The binder covered a largely helical surface of a helix-turn-helix DNA binding domain protein. Alanine, methionine and leucine side chains formed a nonpolar patch there, with arginines at its edges and a short loop alongside. Nothing described here was measured: structures and outcomes alike were computed.

Target sequence: MSRHNARHTDPATSHRAARANRASRQSHKRMMLAGFALFPVNGCTDAEAAESAGLMQPGVCWWHRASDLRDAGLIAWKTRADGTRVTVRGPNGVRVGVSVITDAGRDAVRGAA

Starting binder sequence: MEEEEEREELIERARREFSKYGDPEDEKEFKKRLKRVLNSPNKPESLDDLELALQAIIAYFAFLEEAREERRR

Here is the predicted structure of the unmutated complex.
Amino acid sequence: MSRHNARHTDPATSHRAARANRASRQSHKRMMLAGFALFPVNGCTDAEAAESAGLMQPGVCWWHRASDLRDAGLIAWKTRADGTRVTVRGPNGVRVGVSVITDAGRDAVRGAA
Amino acid sequence: MEEEEEREELIERARREFSKYGDPEDEKEFKKRLKRVLNSPNKPESLDDLELALQAIIAYFAFLEEAREERRR
Repeated sequence: MSRHNARHTDPATSHRAARANRASRQSHKRMMLAGFALFPVNGCTDAEAAESAGLMQPGVCWWHRASDLRDAGLIAWKTRADGTRVTVRGPNGVRVGVSVITDAGRDAVRGAA
Repeated sequence: MEEEEEREELIERARREFSKYGDPEDEKEFKKRLKRVLNSPNKPESLDDLELALQAIIAYFAFLEEAREERRR
């Protein structure tokens, strides 16, 4: 293939979206945490946090990042007074849990700012 | 100071922080996120929650810049 060229040209304006897709898992966890911190009283779903974080893109495993945040105690499943999990209906009709930022998560956001 | 004035001072501080340290290319996205927080049905009601949400907006752009730098490597 005589016209092979090792370089690719990306337009400057499209680079922002492409660069966000290549961000590390640590950066994605922090961005997801910031997404949950936007709504600290009522919380939001993992997908809502991902949308807020700009991570609703192919190849970005935002649901794993949300799970990592729960495992670290930075967000928690929202529960009712009887201990049952609060769920909401997602776009596809599937019920999904709601998470709320914890005090540890709030401290982590404030430490980064 | 009245609570409304304190809320406006917090919001203005976040605008100044972005103007001083933020990437000018991100100004539209910053304004969009600020408007979304302030007009949401889930909007922060206390000054402490408002300050957290504003800090989260600023932190988002810091984390985004980290992601941009990692992509340049």

## Variant 1: positions 62 and 63

Ala62→Asn + Phe63→Ala altered the third helix of the starting binder, which had no reliable pose from which to read contacts. Computed binding went up sharply, and this became the current lead. Asn62 hydrogen-bonded to the backbone of target Ala112, while Ala63 rested against target Arg30. The polar anchor, the removal of a bulky ring, or both may have let the helix settle.

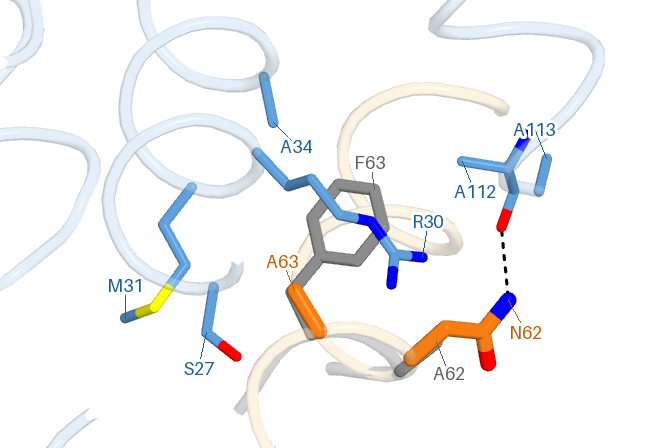
Ala62→Asn + Phe63→Ala, with old side chains in gray, new ones in orange, and target residues including Arg30 and Ala112 in blue. The close-ups each come from a single predicted structure, whose polar contacts are dashed; the text goes by what most predictions agree on, which may be fewer bonds.

## Variant 2: positions 33, 53 and 73

Next came Arg33→Met + Ala53→Gln + Arg73→Gln. Arg33 had hydrogen-bonded to the backbone of target Ser52, Ala53 had touched target Leu38, and Arg73 had no lasting partner. Predicted affinity was much higher, and all three mutations were kept.

Gln53 hydrogen-bonded to the target's Leu38 backbone and lay against Leu38 and Pro40. Met33 only grazed the target, and Gln73 stayed free. Binder Tyr60 gained a hydrogen bond to the target's Ala53 backbone, although binder Val37, Ser40 and Leu52 lost contacts. Glutamine's reach and polar tip plausibly helped, but its share could not be separated.

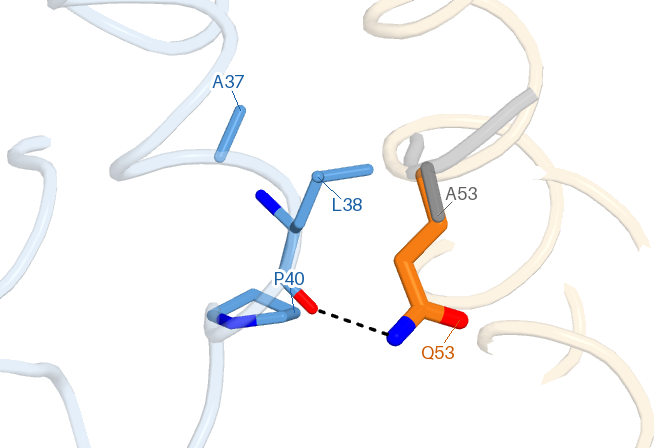
Ala53→Gln beside target Ala37, Leu38 and Pro40.

## Variant 3: position 67

Ala67→Leu enlarged a side chain that had only brushed target Ser27. The predicted effect was positive, making this the current lead. Leu67 fitted against target Ser24 and Ser27, probably filling space that alanine had left open. Even small polar residues can offer a packing surface.

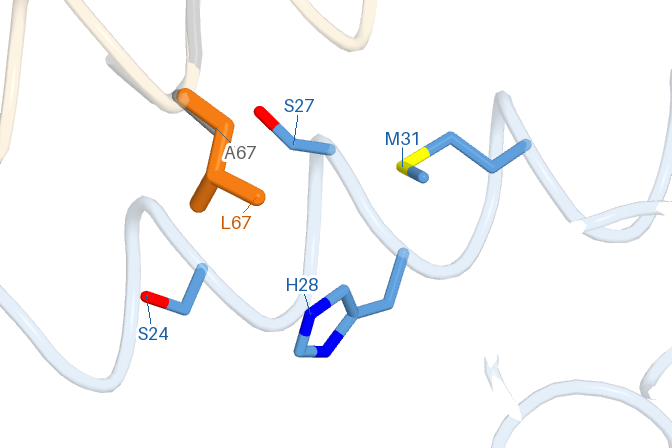
Ala67→Leu near target Ser24, Ser27, His28 and Met31.

## Variant 4: positions 18, 42 and 64

In Phe18→Ala + Asn42→Pro + Leu64→Phe, the old Phe18 had no persistent target contact, Asn42 lay against target Phe39, and Leu64 skimmed target Met31. The variant was a poorer predicted binder and was dropped.

Pro42 met the target's Asn42 and Phe64 pressed on target Met31, but binder Ala59 lost touch with target Ala113. Ala18 remained off the interface, where losing a large ring may have weakened the binder's own fold.

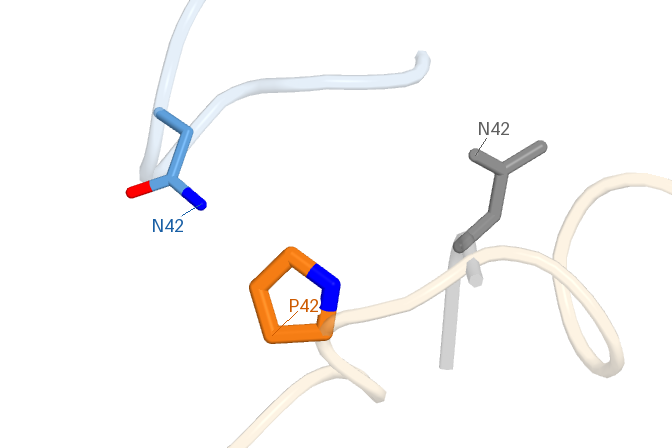
Asn42→Pro near the target's Asn42, with the old binder laid onto the new pose.

## Variant 5: position 71

Arg71→Leu replaced a residue in faint contact with target Ser24 and His28. Computed binding hardly moved, so the current lead stayed. Leu71 just reached target Ser24, suggesting a position too peripheral for either side chain to contribute much.

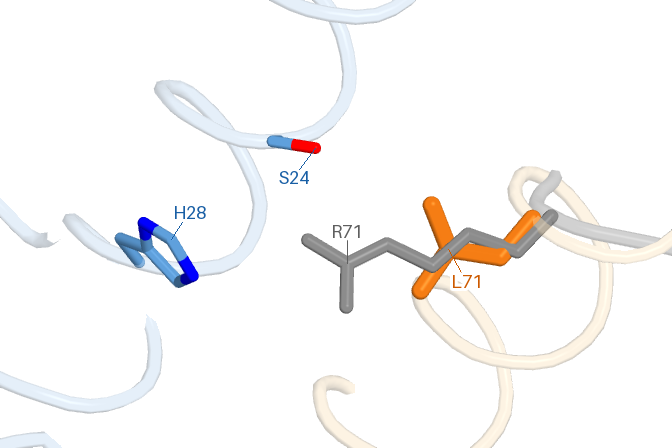
Arg71→Leu beside target Ser24 and His28.

## Variant 6: position 32

Lys32→Arg changed a second-helix residue with no regular target partner. Predicted affinity was about the same, and the mutation was not kept. Arginine preserved the charge and likewise found nothing to hold.

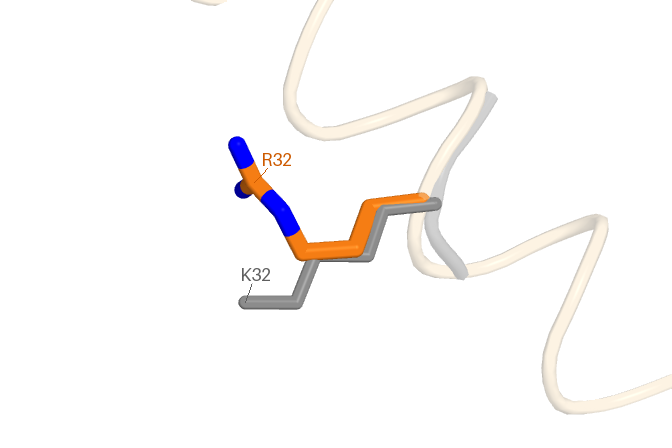
Lys32→Arg, with no target residue close enough to be drawn.

## Variant 7: positions 52, 56 and 66

Leu52→Tyr + Ala56→Glu + Glu66→Trp ran along the third helix. Leu52 had nestled among target Ala37, Pro40, Arg106 and Val109. Ala56 had faced target Ala34 and Ala37, and Glu66 had formed a salt bridge with target Arg30. Predicted affinity decreased steeply, and the variant was discarded.

No dependable pose remained. Tyrosine may have overfilled leucine's niche, glutamate may have forced a charge against nonpolar alanines, and tryptophan could not form the salt bridge. Any of these could have contributed.

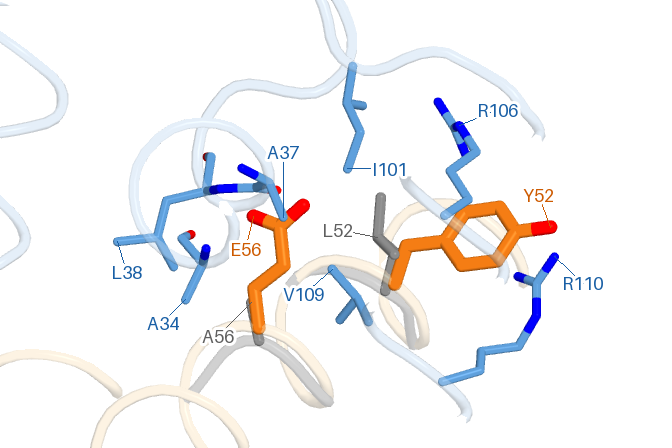
Leu52→Tyr + Ala56→Glu, laid onto the earlier design's pose, near target Ala34, Ala37, Arg106 and Val109.

## Variant 8: positions 36, 56, 60 and 63

The mutations were Arg36→Asp + Ala56→Arg + Tyr60→Phe + Ala63→Leu. Arg36 had hydrogen-bonded to target Ser52, while Ala56 sat on target Ala34 and Ala37. Tyr60 had contacted target Met31 and Ala53, hydrogen-bonding to the latter's backbone, and Ala63 had touched target Arg30. The predicted effect was strongly negative, so the current lead stood.

The binder could not be placed reliably. Enlarging two closely apposed alanines probably held the helix away from the target, though the changes at 36 and 60 also removed hydrogen-bonding groups.

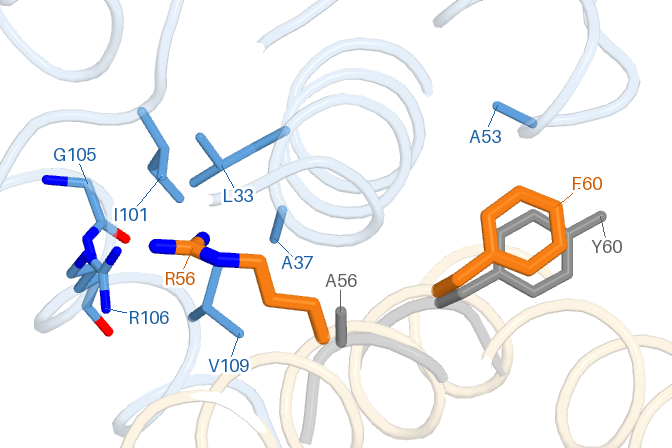
Ala56→Arg + Tyr60→Phe, laid onto the earlier design's pose, near target Leu33, Ala37 and Ala53.

## Variant 9: positions 2, 21, 42 and 50

Of the residues changed in Glu2→Thr + Tyr21→Phe + Asn42→Pro + Leu50→Phe, only Asn42 had a sustained target contact, with Phe39. This was a better predicted binder, and all four mutations passed into the current lead.

Pro42 rested on the target's Asn42, while the other three stayed off the interface. Elsewhere, binder Asp48 gained salt bridges to target Arg106 and Arg110, and binder Leu52 regained contact with Arg110. A small shift in fold or seating may have brought these together. Proline could not be credited alone, having also appeared in variant 4.

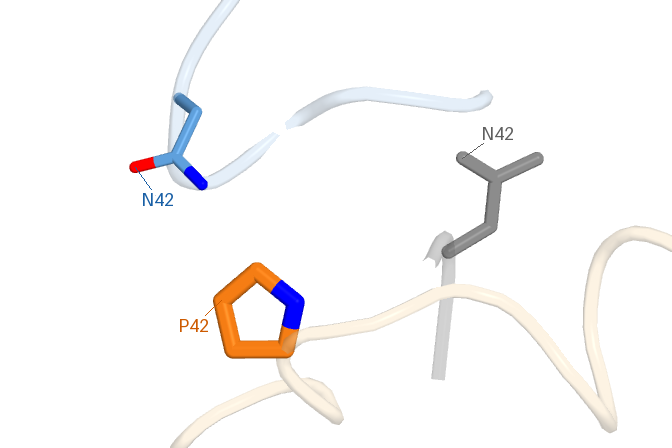
Asn42→Pro near the target's Asn42, with the old binder laid onto the new pose.

## Variant 10: positions 48, 52, 58 and 66

Asp48→Asn + Leu52→Ile + Ile58→Asp + Glu66→Lys followed. Asp48 had paired with target Arg106 and Arg110, and Glu66 with target Arg30. Leu52 had contacted target Ala37, Arg106, Val109 and Arg110, and Ile58 had leaned on target Ala113. Computed binding went down a long way, and the variant was set aside.

Asn48 and Lys66 made only glancing contacts, without salt bridges. Ile52 traded target Ala37 for Pro40, Asp58 still met target Ala113, and binder Gln55 lost its hydrogen bond to target Arg110. New contacts to target Phe39 and Val41 did not compensate. Removing negative charge opposite the arginines was a likely cause.

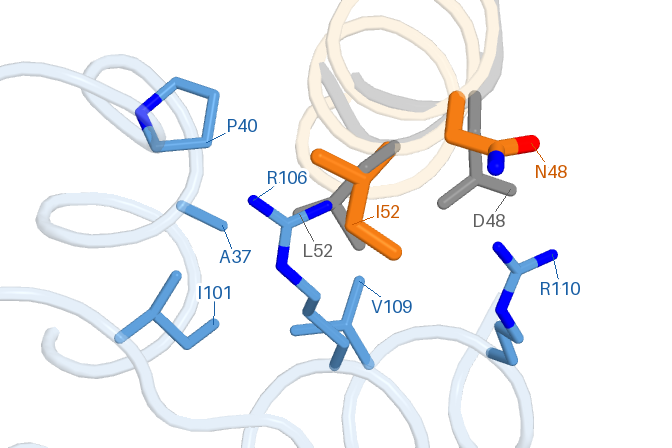
Asp48→Asn + Leu52→Ile near target Ala37, Pro40, Arg106, Val109 and Arg110.

## Variant 11: position 29

Glu29→Ile swapped charge for a nonpolar group at a site with no stable target contact. The predicted effect was neutral, and glutamate was retained. Ile29 also stayed clear of the target, presumably leaving it no surface to bury there.

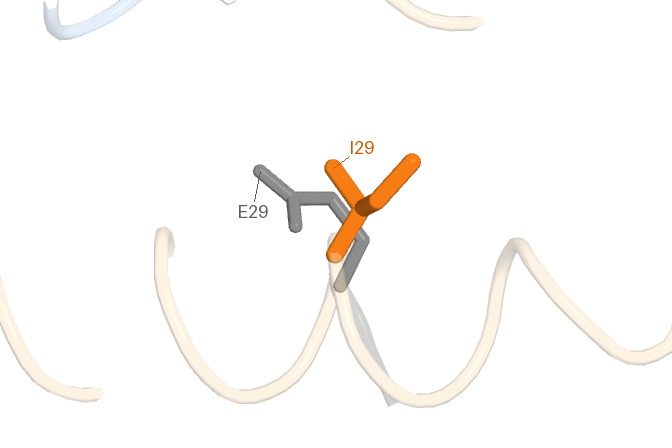
Glu29→Ile, with no target residue near enough to be drawn.

## Variant 12: positions 49, 60, 63 and 70

Before Asp49→Glu + Tyr60→Ser + Ala63→Glu + Glu70→Arg, Asp49 had touched target Pro40 and paired with target Arg106. Tyr60 had covered target Met31 and Ala53, Ala63 had met target Arg30, and Glu70 target Ala23. Predicted affinity was lower, leaving the current lead in place.

Glu49 kept the salt bridge but lost Pro40, Arg70 still touched Ala23, and Ser60 scarcely reached target Met31 and Ala34. Glu63 hydrogen-bonded to target Ser27, contacted Met31 and paired with Arg30, but binder Glu66 lost its bridge to Arg30, as did binder Asp48 to Arg106. The new salt bridge thus seemed merely to replace an old one, while the aromatic packing disappeared.

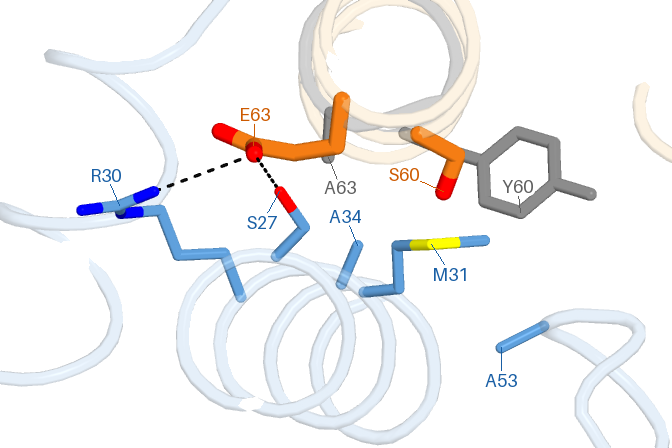
Tyr60→Ser + Ala63→Glu near target Ser27, Arg30, Met31, Ala34 and Ala53.

## Variant 13: positions 53, 55 and 57

Gln53→Asn + Gln55→Tyr + Ile57→Met changed three neighbors. Gln53 had engaged target Leu38 and Pro40, hydrogen-bonding to the Leu38 backbone. Gln55 had hydrogen-bonded to target Arg110 and touched Ala113, and Ile57 had grazed target Leu38. The result was a far poorer predicted binder and was not carried forward.

The shorter Asn53 hardly reached Leu38, and Tyr55 found no lasting contact. Met57 did settle against Leu38 and Pro40, but binder Arg36 lost its hydrogen bond and binder Asp48 its salt bridges. The glutamines had probably helped hold the helix in register.

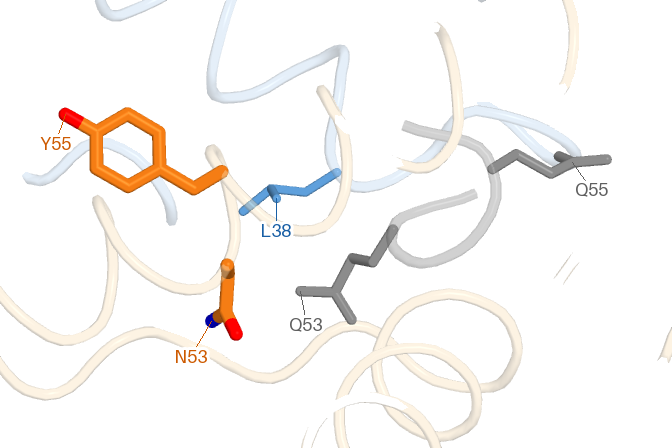
Gln53→Asn + Gln55→Tyr near target Leu38, with the old binder laid onto the new pose.

## Variant 14: position 32

Lys32→Arg was tried again, now on the newer lead, where lysine still lacked a consistent target contact. Computed binding was essentially unchanged, and lysine stayed. Arg32 made no lasting contact either, which probably explained the indifference.

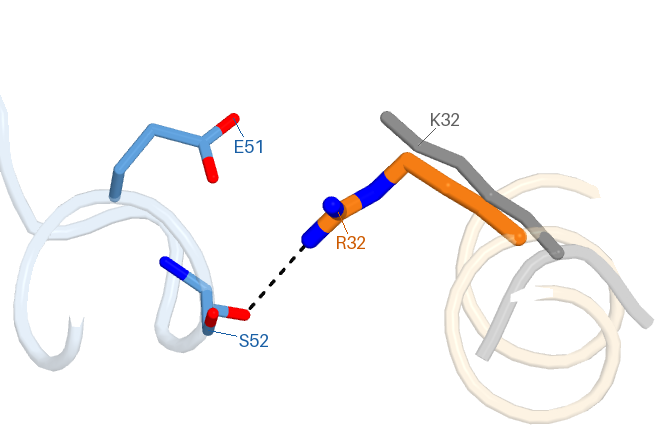
Lys32→Arg, with target Glu51 and Ser52 nearby.

## Variant 15: positions 42, 44, 45 and 64

In Pro42→Leu + Pro44→Gln + Glu45→Trp + Leu64→Met, the old Pro42 had rested on the target's Asn42. Pro44 and Glu45 had brushed target Val41, and Leu64 target Met31. Predicted affinity held roughly level, and the current lead remained.

Trp45 lay against Val41 and Met64 against Met31, while Leu42 loosened its contact and Gln44 had none. Gains and losses may have cancelled, or these edge contacts may have mattered little.

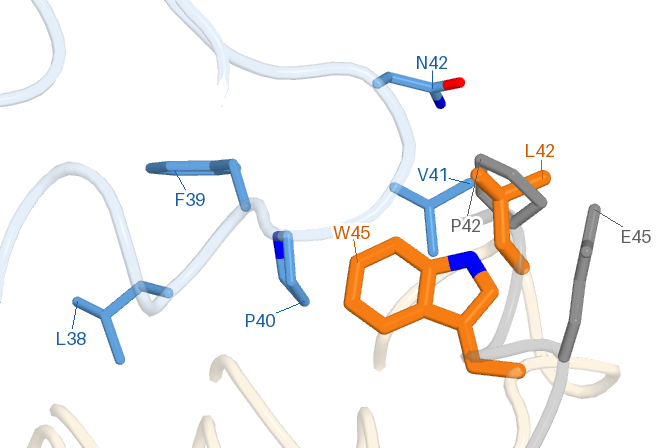
Pro42→Leu + Glu45→Trp beside target Phe39, Pro40, Val41 and Asn42.

## Variant 16: positions 52, 57, 63 and 71

Leu52→Val + Ile57→Thr + Ala63→Arg + Arg71→Lys altered residues with differing roles. Leu52 had sat among target Ala37, Arg106, Val109 and Arg110, and Ala63 against target Arg30. Ile57 and Arg71 had lightly touched target Leu38 and His28, respectively. Computed binding went down sharply, and the variant was rejected.

No trustworthy pose emerged. Valine may have underfilled leucine's niche, while Arg63 would have put bulk and like charge against target Arg30.

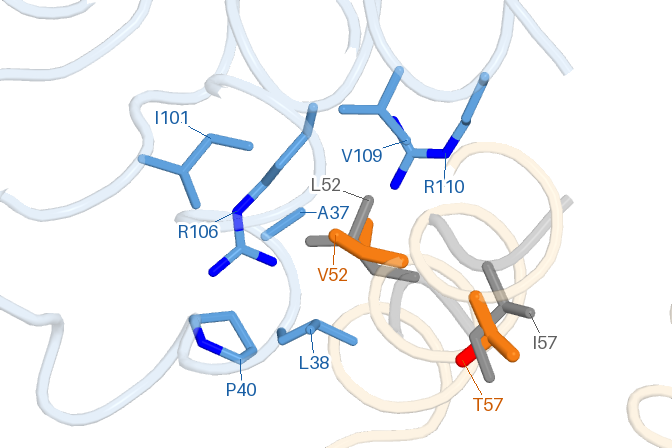
Leu52→Val + Ile57→Thr, laid onto the earlier design's pose, near target Ala37, Leu38, Val109 and Arg110.

## The resulting design

Variant 9 was the best overall, combining its own mutations with those of variants 1, 2 and 3. It had a confidently modelled interface and far higher predicted affinity than the start.

Final binder sequence: MTEEEEREELIERARREFSKFGDPEDEKEFKKMLKRVLNSPPKPESLDDFELQLQAIIAYFNALEELREERRQ

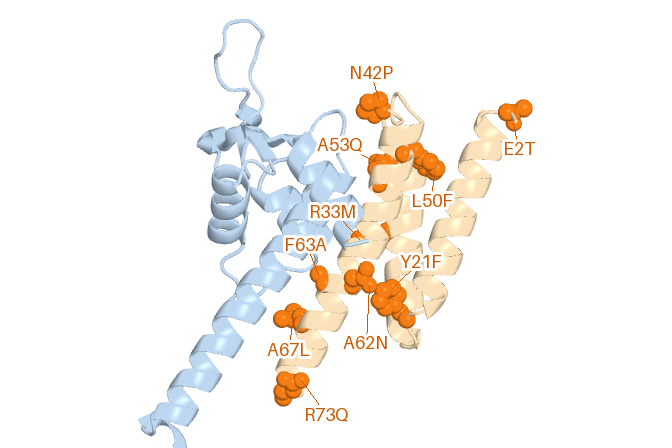
The whole final complex, with the target pale blue, the binder pale orange, and side chains that differ from the start as orange spheres.

## What this target wants

The predictions favored a binder whose third helix lay close along the target. Its nonpolar contacts included Leu52 beside target Ala37 and Val109, Tyr60 over target Met31, and Leu67 against target Ser24 and Ser27. Small alanines at binder positions 56, 59 and 63 appeared to permit that close approach.

Around these, the favored design placed acids opposite arginines: binder Asp48 and Asp49 at the target's Arg106 and Arg110 patch, and Glu66 at target Arg30. Binder Gln53 and Asn62 hydrogen-bonded to the target backbone, Gln55 to target Arg110, and Arg36 engaged target Glu51 and Ser52.

The predictions argued against enlarging binder positions 56 or 63, reshaping Leu52, shrinking Tyr60, replacing the interface glutamines, or removing the acids at 48 and 66. These warnings came from combined mutations, so individual costs remained uncertain. The substitutions tried at binder positions 29, 32 and 71 offered no predicted gain.